# A nanobody against the putative mRNA interferase YoeB

Target, the bacterial putative mRNA interferase YoeB: MYPIHLSKKAVKDIASLRKENPKYAAKLWDLILDIFKHPFTGIGEPEALKGDLRGWWSRRITQKHRLVYRIKNEVLEIASCYGHYGDK

Starting nanobody, numbered sequentially along the chain: DVQLVESGGGVVQPGGSLRLSCVASGYSFSTLTMGWYRQAPGKEREKVAHINTDSSTDYADSAKGRFTISRDESKNTVYLQMNSLRPEDTAAYYCRAFDLDDYKYYWGQGTLVTVSS

Here is the predicted structure of the unmutated complex.
């Protein structure tokens, strides 16, 4: 099991997911557990990201919300989990 | 909040070189993805080069082979070495940071590069 590090945004995002619909927070947890089993495959359509997020991965929480994460130095880092990632 | 200050712009002849610098302050440099963008009069701002927190780089086609982006963690500075400059490189050059910790973009005020004979 990896230790989890949450960015400042990710902390706020978790609160936002739970407030919008508690089932979204439950889905986030399901994704995290799946990442512990196989970090780059599995549920939520895992995808390697590009551009400013190169080296990071996403999984779908909902049509609108994505989990953005990476594994580095045996730590699961979570950058965000509310809304859709990327620069315009 | 991150503040970005560019320097190193100026006037240079075709084929010449310039080195742009961007000093970042007010935040941890290690969480910033940094990049250079440019905007010529009457045109859209376009990407020139990016450098990620792991120092991996990405270049626009127009910059490949001529421009090199680099970062110096000890000086909180990102550089753009521009070689073999052409008149079409004339633009205002902007430093941009993306902070992975707050998911926000920050822009400098720009430095002007003019390539003319």
């Amino acid at each position: 099991m990896y230790p989890i590090h949450l960015s400042k945004k990710a902390v706020k995002d978790i609160a936002s997911l739970r407030k919008e619909n508690p089932k979204y927070a439950a889905k986030l947890w399901d994704l995290i557990l799946d990442i512990f089993k196989h970090p780059f495959t599995g549920i939520g359509e895992p995808e390697a990201l590009k551009g400013d997020l190169r080296g990071w991965w996403s999984r779908r929480i909902t049509q609108k919300h994505r989990l953005v994460y990476r594994i580095k130095n045996e730590v699961l880092e979570i950058a965000s989990c509310y809304g859709h990632y990327g620069d315009k | 909040d991150v503040q970005l200050v560019e320097s190193g712009g100026g006037v240079v002849q075709p084929g010449g070189s310039l080195r742009l610098s961007c000093v970042a302050s007010g935040y941890s440099f290690s969480t910033l993805t940094m990049g250079w963008y440019r905007q010529a009069p009457g045109k859209e701002r376009e990407k020139v080069a990016h450098i990620n927190t792991d120092s991996s780089t990405d270049y626009a086609d127009s910059a490949k082979g001529r421009f090199t982006i680099s970062r110096d963690e000890s000086k909180n500075t990102v550089y753009l070495q521009m070689n073999s400059l052409r008149p079409e490189d004339t633009a205002a050059y902007y430093c941009r940071a993306f902070d992975l910790d707050d998911y926000k973009y920050y822009w400098g005020q720009g430095t002007l590069v003019t390539v003319s004979s």

Every structure and effect described here comes from computational prediction, with nothing measured.

## CDR3 and the helix at target K8 and K9

Round 1 introduced D101Q in CDR3, which underperformed the starting design in silico. The binder's D101 had lain against target K8, forming a salt bridge with it and hydrogen bonds to the backbone of K8 and K9. With glutamine, the nanobody could not be placed reliably. Losing the charge or lengthening the side chain could each have been responsible. The starting design remained the reference.

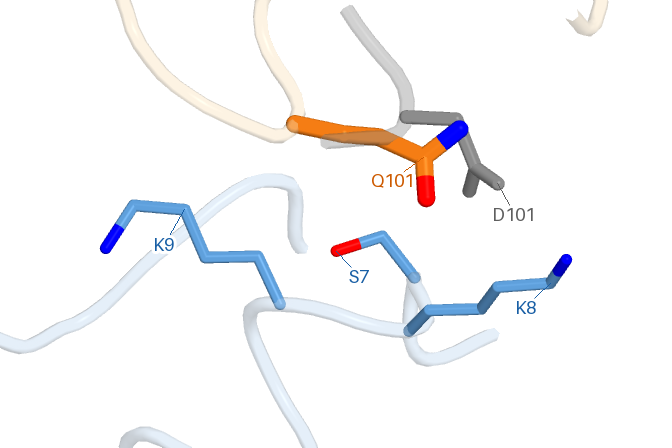
D101Q near target S7, K8 and K9, with the old side chain in gray, the new one in orange and target residues in blue. The close-ups each come from a single predicted structure, whose polar contacts are dashed; the text counts only contacts that most of the models share.

Round 2 combined H50P in CDR2 with D101E, and the pair was predicted to be damaging. The binder's H50 had only grazed target D52, and the variant had no dependable binding geometry. Proline can distort a backbone, while glutamate keeps the charge at 101 but carries it farther out. This round could not separate the two effects.

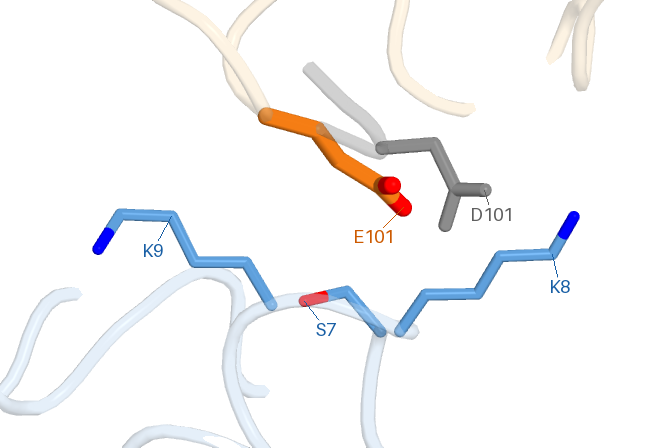
D101E beside target S7, K8 and K9.

## The hydrophobic side chains of CDR3

In round 3, F98Y together with Y103R underperformed the reference in silico. The binder's F98 had rested on target D52, and its Y103 against target K9, S80 and Y85. No convincing complex emerged. Arginine removed a ring and brought positive charge toward K9, a plausible liability, although the added hydroxyl at 98 may also have mattered.

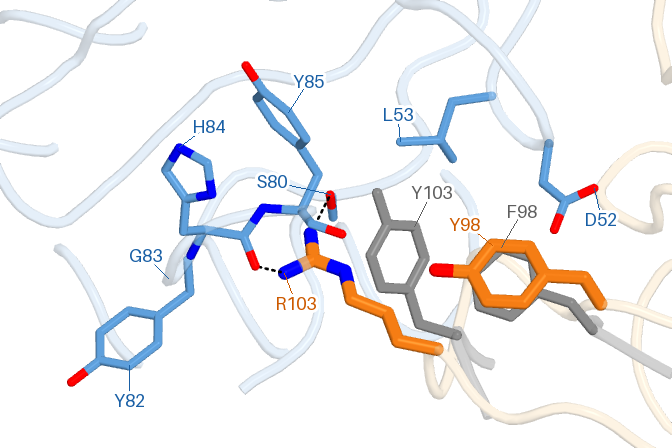
F98Y and Y103R, with target residues including D52, L53, S80 and Y85.

Round 4 paired L100F with Y103R and was also predicted to be damaging. The binder's L100 had made a hydrophobic contact with target W56, but the variant's position was too uncertain to show whether phenylalanine could do the same. Suspicion fell on the arginine shared with the previous round, without clearing either partner substitution.

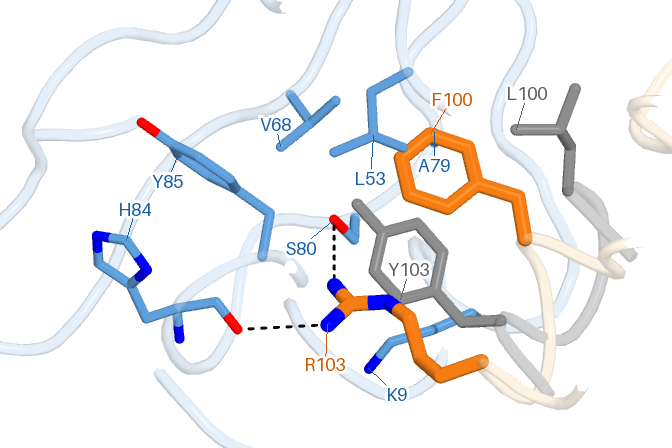
L100F and Y103R among target K9, L53, V68, S80 and Y85.

Y103F, in round 5, was predicted to be tolerated, ranking about level with the reference. Phenylalanine kept the contacts with target K9, S80 and Y85 and also reached L53, V68 and A79. In CDR2, S56 gained a hydrogen bond to target R54 while T57 lost its backbone bond to that residue. The tyrosine hydroxyl appeared dispensable in this partly hydrophobic patch, but removing it brought no advantage, so Y103 stayed.

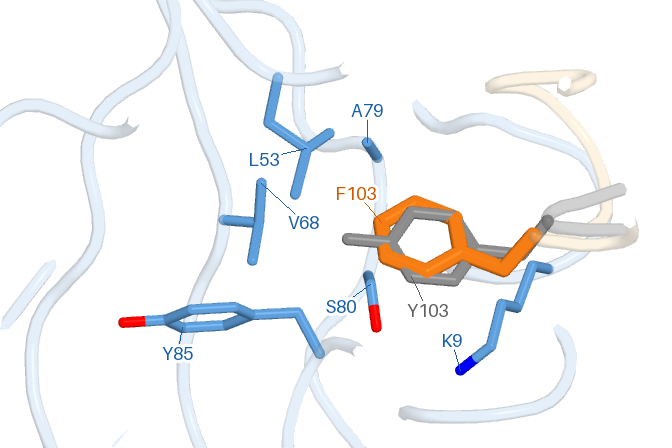
Y103F with target K9, L53, V68, A79, S80 and Y85.

Round 6 made S56R and Y103L, and the variant underperformed in silico. The binder's S56 had been in marginal contact with target R54, so an arginine there risked repulsion. Leucine at 103 stayed hydrophobic but gave up the flat ring that had met target K9, S80 and Y85. With no trustworthy arrangement of the complex, either explanation remained possible.

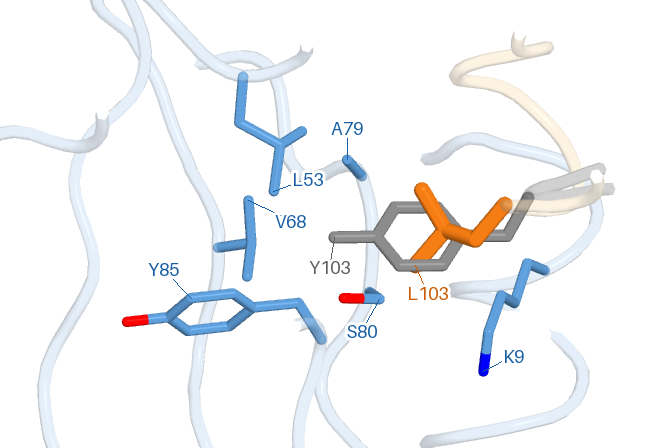
Y103L near target K9, L53, S80 and Y85.

## Across CDR2 and CDR3

The round 7 substitutions, N52S and D102S, were predicted to be damaging together. The binder's N52 had only brushed target G51, D52 and R54, and its D102 had brushed target K9. The variant nevertheless failed to settle into a reliable pose, a result those faint contacts did not explain.

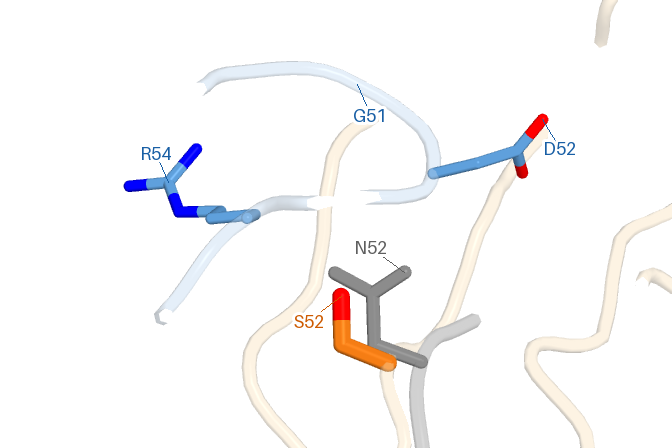
N52S beside target G51, D52 and R54.

Round 8 tested D101E alone, and it underperformed the reference in silico. The close contacts of aspartate with target K8 and K9 gave way to an uncertain placement, even though the charge was preserved. Taken with D101Q, this suggested that length mattered: the short aspartate may be able to meet the K8 backbone while the two main chains stay close enough to hydrogen bond.

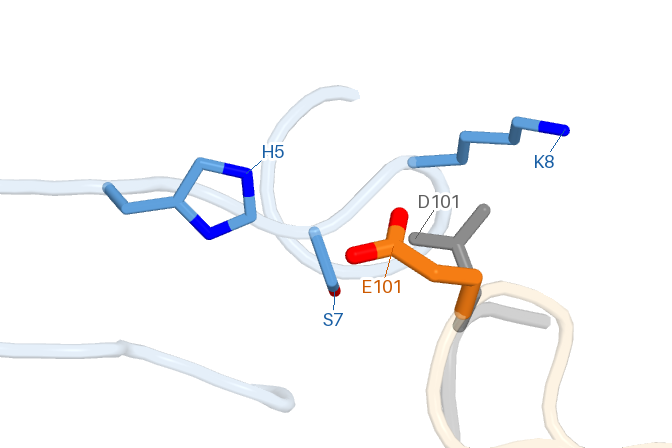
D101E with target H5, S7 and K8.

In round 9, Y103I was predicted to be damaging. Where tyrosine had spread across target K9, S80 and Y85, isoleucine left no interpretable interface. Since phenylalanine had been accepted, hydrophobicity alone seemed insufficient, and a short, branched side chain probably could not cover the same surface as a ring.

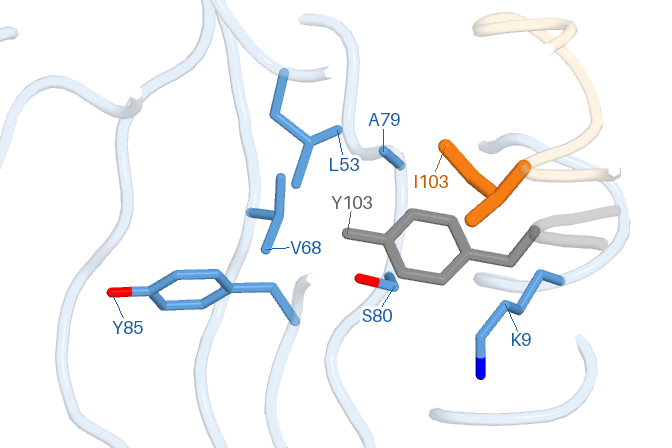
Y103I near target K9, V68, A79, S80 and Y85.

N52W followed in round 10 and underperformed in silico. The binder's asparagine had sat at the edge of contact with target G51, D52 and R54, and the tryptophan variant could not be positioned with confidence. There may have been too little room for an indole beside that loop, although no clash was established.

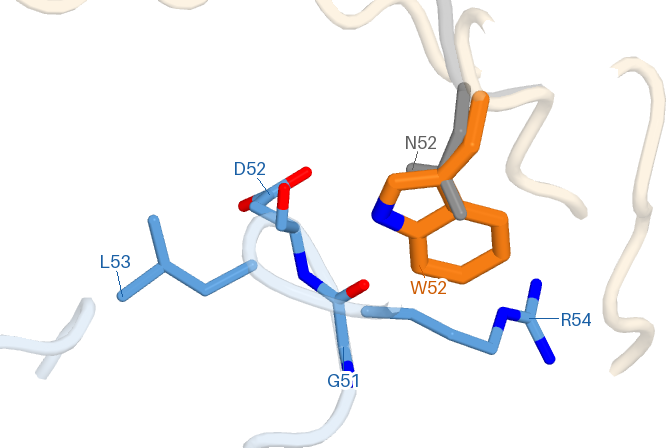
N52W laid onto the earlier design's pose, beside target G51, D52, L53 and R54.

Round 11 made D54E in CDR2, which outperformed the reference in silico. The binder's aspartate had no consistent partner, whereas glutamate formed salt bridges with target R70 and K72 and lay against K72. The extra methylene apparently brought the same charge within reach of this basic strand. Binder S56 also gained a hydrogen bond to target R54, and Y103 a contact with target A79. This variant became the reference.

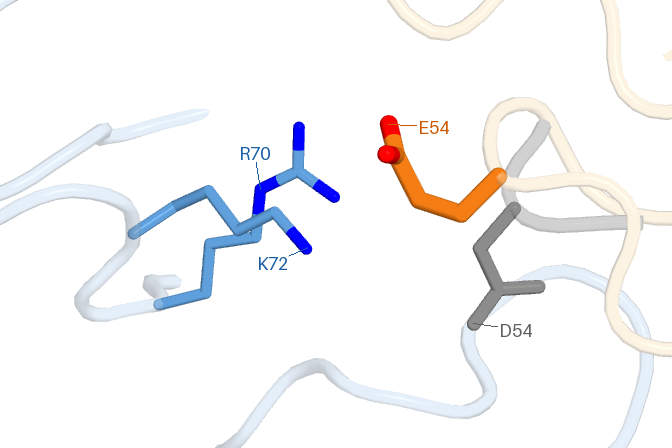
D54E with target R70 and K72.

## Around target D52 and L53

F98N, in round 12, was predicted to be severely damaging. The binder's phenylalanine had leaned on target D52, and with asparagine no credible complex was found. A small polar amide probably could not replace the ring's packing surface. The ring may also have helped hold CDR3 in shape.

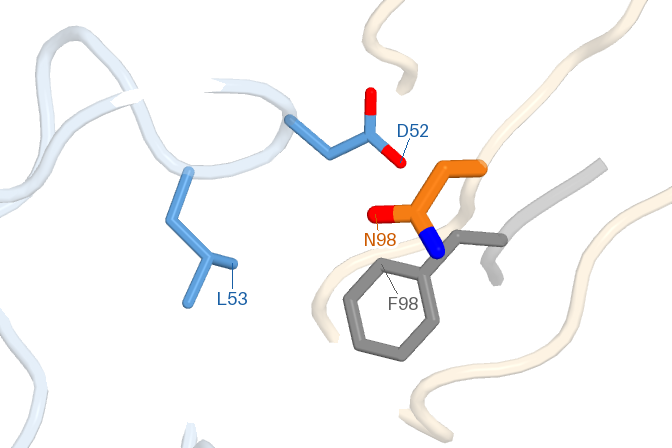
F98N near target D52 and L53.

Round 13 brought H50R and S56W into CDR2, a combination predicted to be advantageous. Histidine had scarcely reached target G51 and D52, but arginine lay against G51 and formed a salt bridge with D52. At binder position 56, tryptophan traded serine's hydrogen bond to target R54 for packing against it, a pairing that suits an indole and an arginine. Binder D101 also gained a main-chain hydrogen bond with target K8. Both substitutions were carried forward, with their separate contributions unknown.

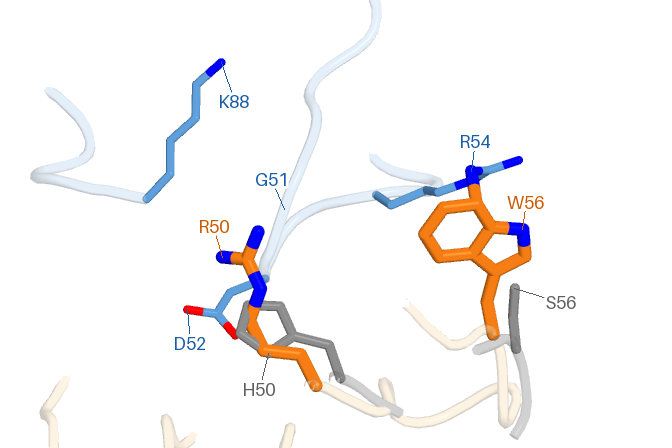
H50R and S56W with target G51, D52, R54 and K88.

Round 14 tried Y103R by itself, and it underperformed by a wide margin in silico. In the reference, tyrosine contacted target K9, L53, A79, S80 and Y85, while the arginine variant had no well-defined pose. A flexible cation seemed poorly suited to a partly nonpolar patch bordered by lysine. Arginine could therefore have accounted for the losses in rounds 3 and 4, leaving F98Y and L100F unresolved.

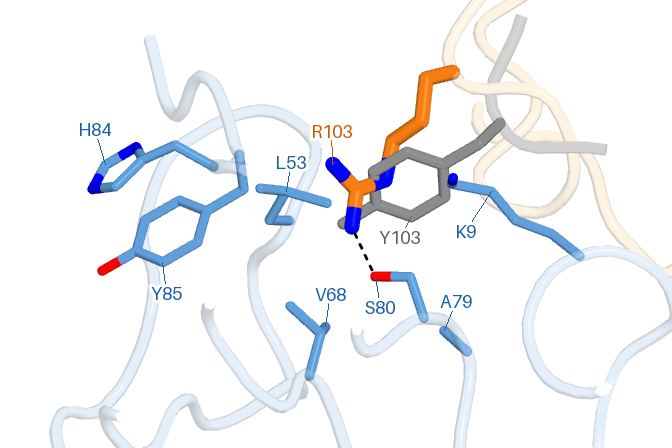
Y103R among target K9, L53, A79, S80 and Y85.

In round 15, the CDR1 substitution T33S outperformed the reference in silico. Threonine was by then hydrogen bonded to target D52, and serine kept that bond while adding close packing. Binder R50 and N52 also closed onto target D52, and L100 onto target L53. Removing a methyl group may have let the target loop seat more deeply. S33 joined the reference.

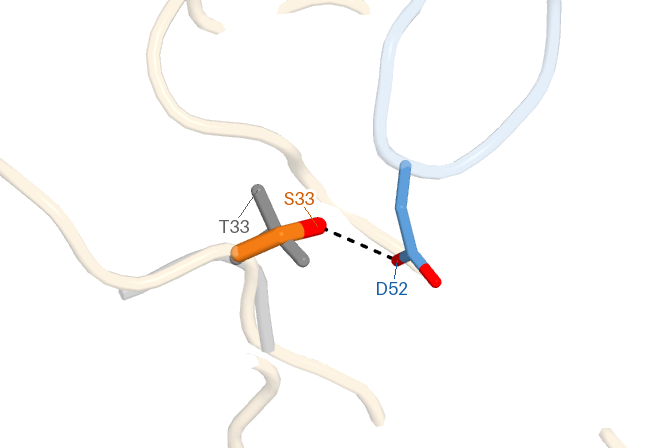
T33S beside target D52.

## CDR3 from position 100 to 105

Round 16 combined L100M with Y103W, and the pair was predicted to be tolerated, with no clear change. Methionine retained leucine's contacts with target L53 and W56. Tryptophan kept tyrosine's contacts with target K9, A79 and S80 and extended to L53 and V68. The result was consistent with a flexible hydrophobic residue serving at 100 and an aromatic one at 103. Neither substitution was kept.

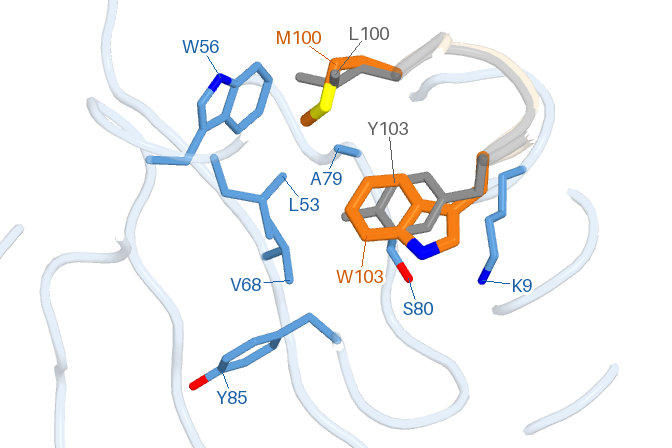
L100M and Y103W with target K9, L53, W56, V68, A79 and S80.

Y103K, in round 17, was predicted to be strongly damaging. Lysine still touched target K9 but lost A79 and S80. Binder D101 lost both its packing against target K8 and a hydrogen bond to that residue's backbone, and R50 lost its packing against target D52. A new contact between binder Y105 and target K88 did not compensate. The ring at 103 thus appeared to support contacts well beyond its own.

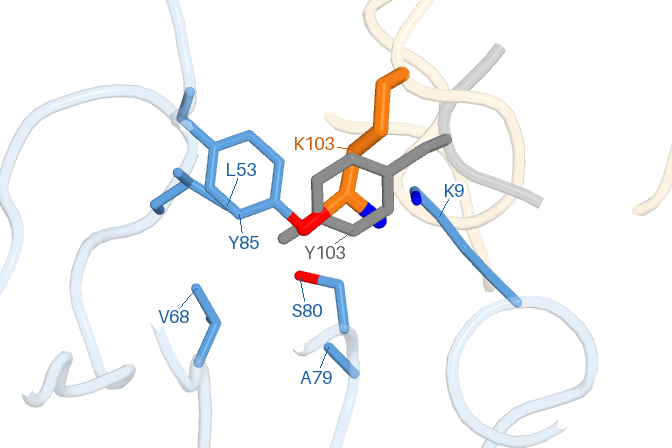
Y103K near target K9, A79, S80 and Y85.

Round 18 made D102Q and Y105V, which together outperformed the reference in silico. Glutamine at 102 merely skimmed target K9, as aspartate had. Binder Y105, hydrogen bonded to target D52 at the start, now only grazed it, and valine made no stable contact. The gains lay elsewhere: Y27 in CDR1 packed against and hydrogen bonded to target K8, and R96 in CDR3 hydrogen bonded to target Y85. The effect was presumably indirect and could not be assigned to either substitution. Both were kept.

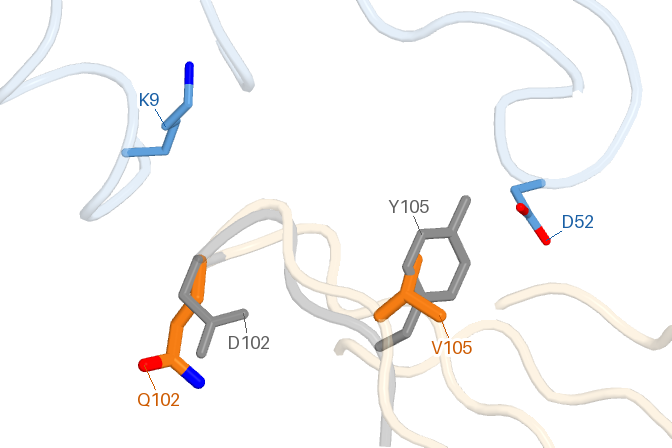
D102Q and Y105V with target K9 and D52.

## The assembled interface

The round 18 variant was the best overall, carrying T33S, H50R, D54E, S56W, D102Q and Y105V. It far outperformed the starting design in silico, and its interface was predicted with confidence.

Final nanobody: DVQLVESGGGVVQPGGSLRLSCVASGYSFSTLSMGWYRQAPGKEREKVARINTESWTDYADSAKGRFTISRDESKNTVYLQMNSLRPEDTAAYYCRAFDLDQYKVYWGQGTLVTVSS

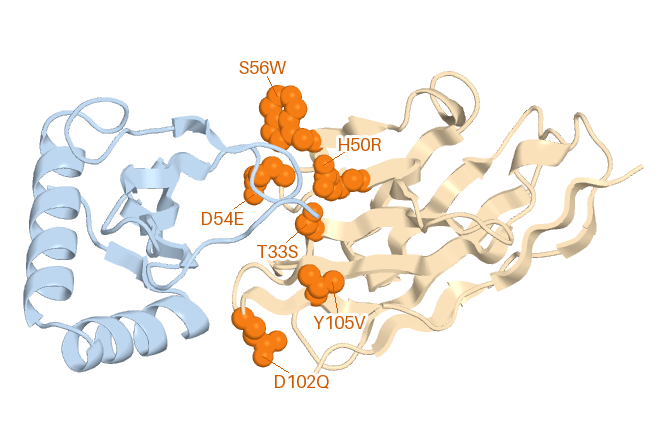
The whole final complex, with the target in pale blue, the binder in pale orange and the side chains that differ from the start as orange spheres.

## What YoeB wants from a binder

The predictions favored surrounding target D52. The binder did this with salt bridges from R50 and R96, a hydrogen bond from the small S33, and packing from N52 and F98. Binder N52 also hydrogen bonded to the backbone of target R54, whose side chain was covered by the binder's W56, although that tryptophan was only tested together with R50. Target R70 and K72 favored an acid at binder position 54 with the reach of glutamate.

In CDR3, the predictions favored phenylalanine at 98 against target D52, L53 and Y85, and a hydrophobic side chain at 100 against target L53 and W56. Position 103 called for an aromatic ring over target K9, A79, S80 and Y85: tyrosine and phenylalanine were comparable, as was tryptophan alongside L100M. The helix at target K8 and K9 favored the short D101 with its backbone hydrogen bonds, joined at K8 by binder Y27. Positions 102 and 105 needed little direct contact.

The predictions argued against glutamine or glutamate at binder position 101, tryptophan at 52 and isoleucine at 103. The largest predicted penalties came from replacing a CDR3 ring with a polar or charged side chain, namely asparagine at 98 and lysine or arginine at 103.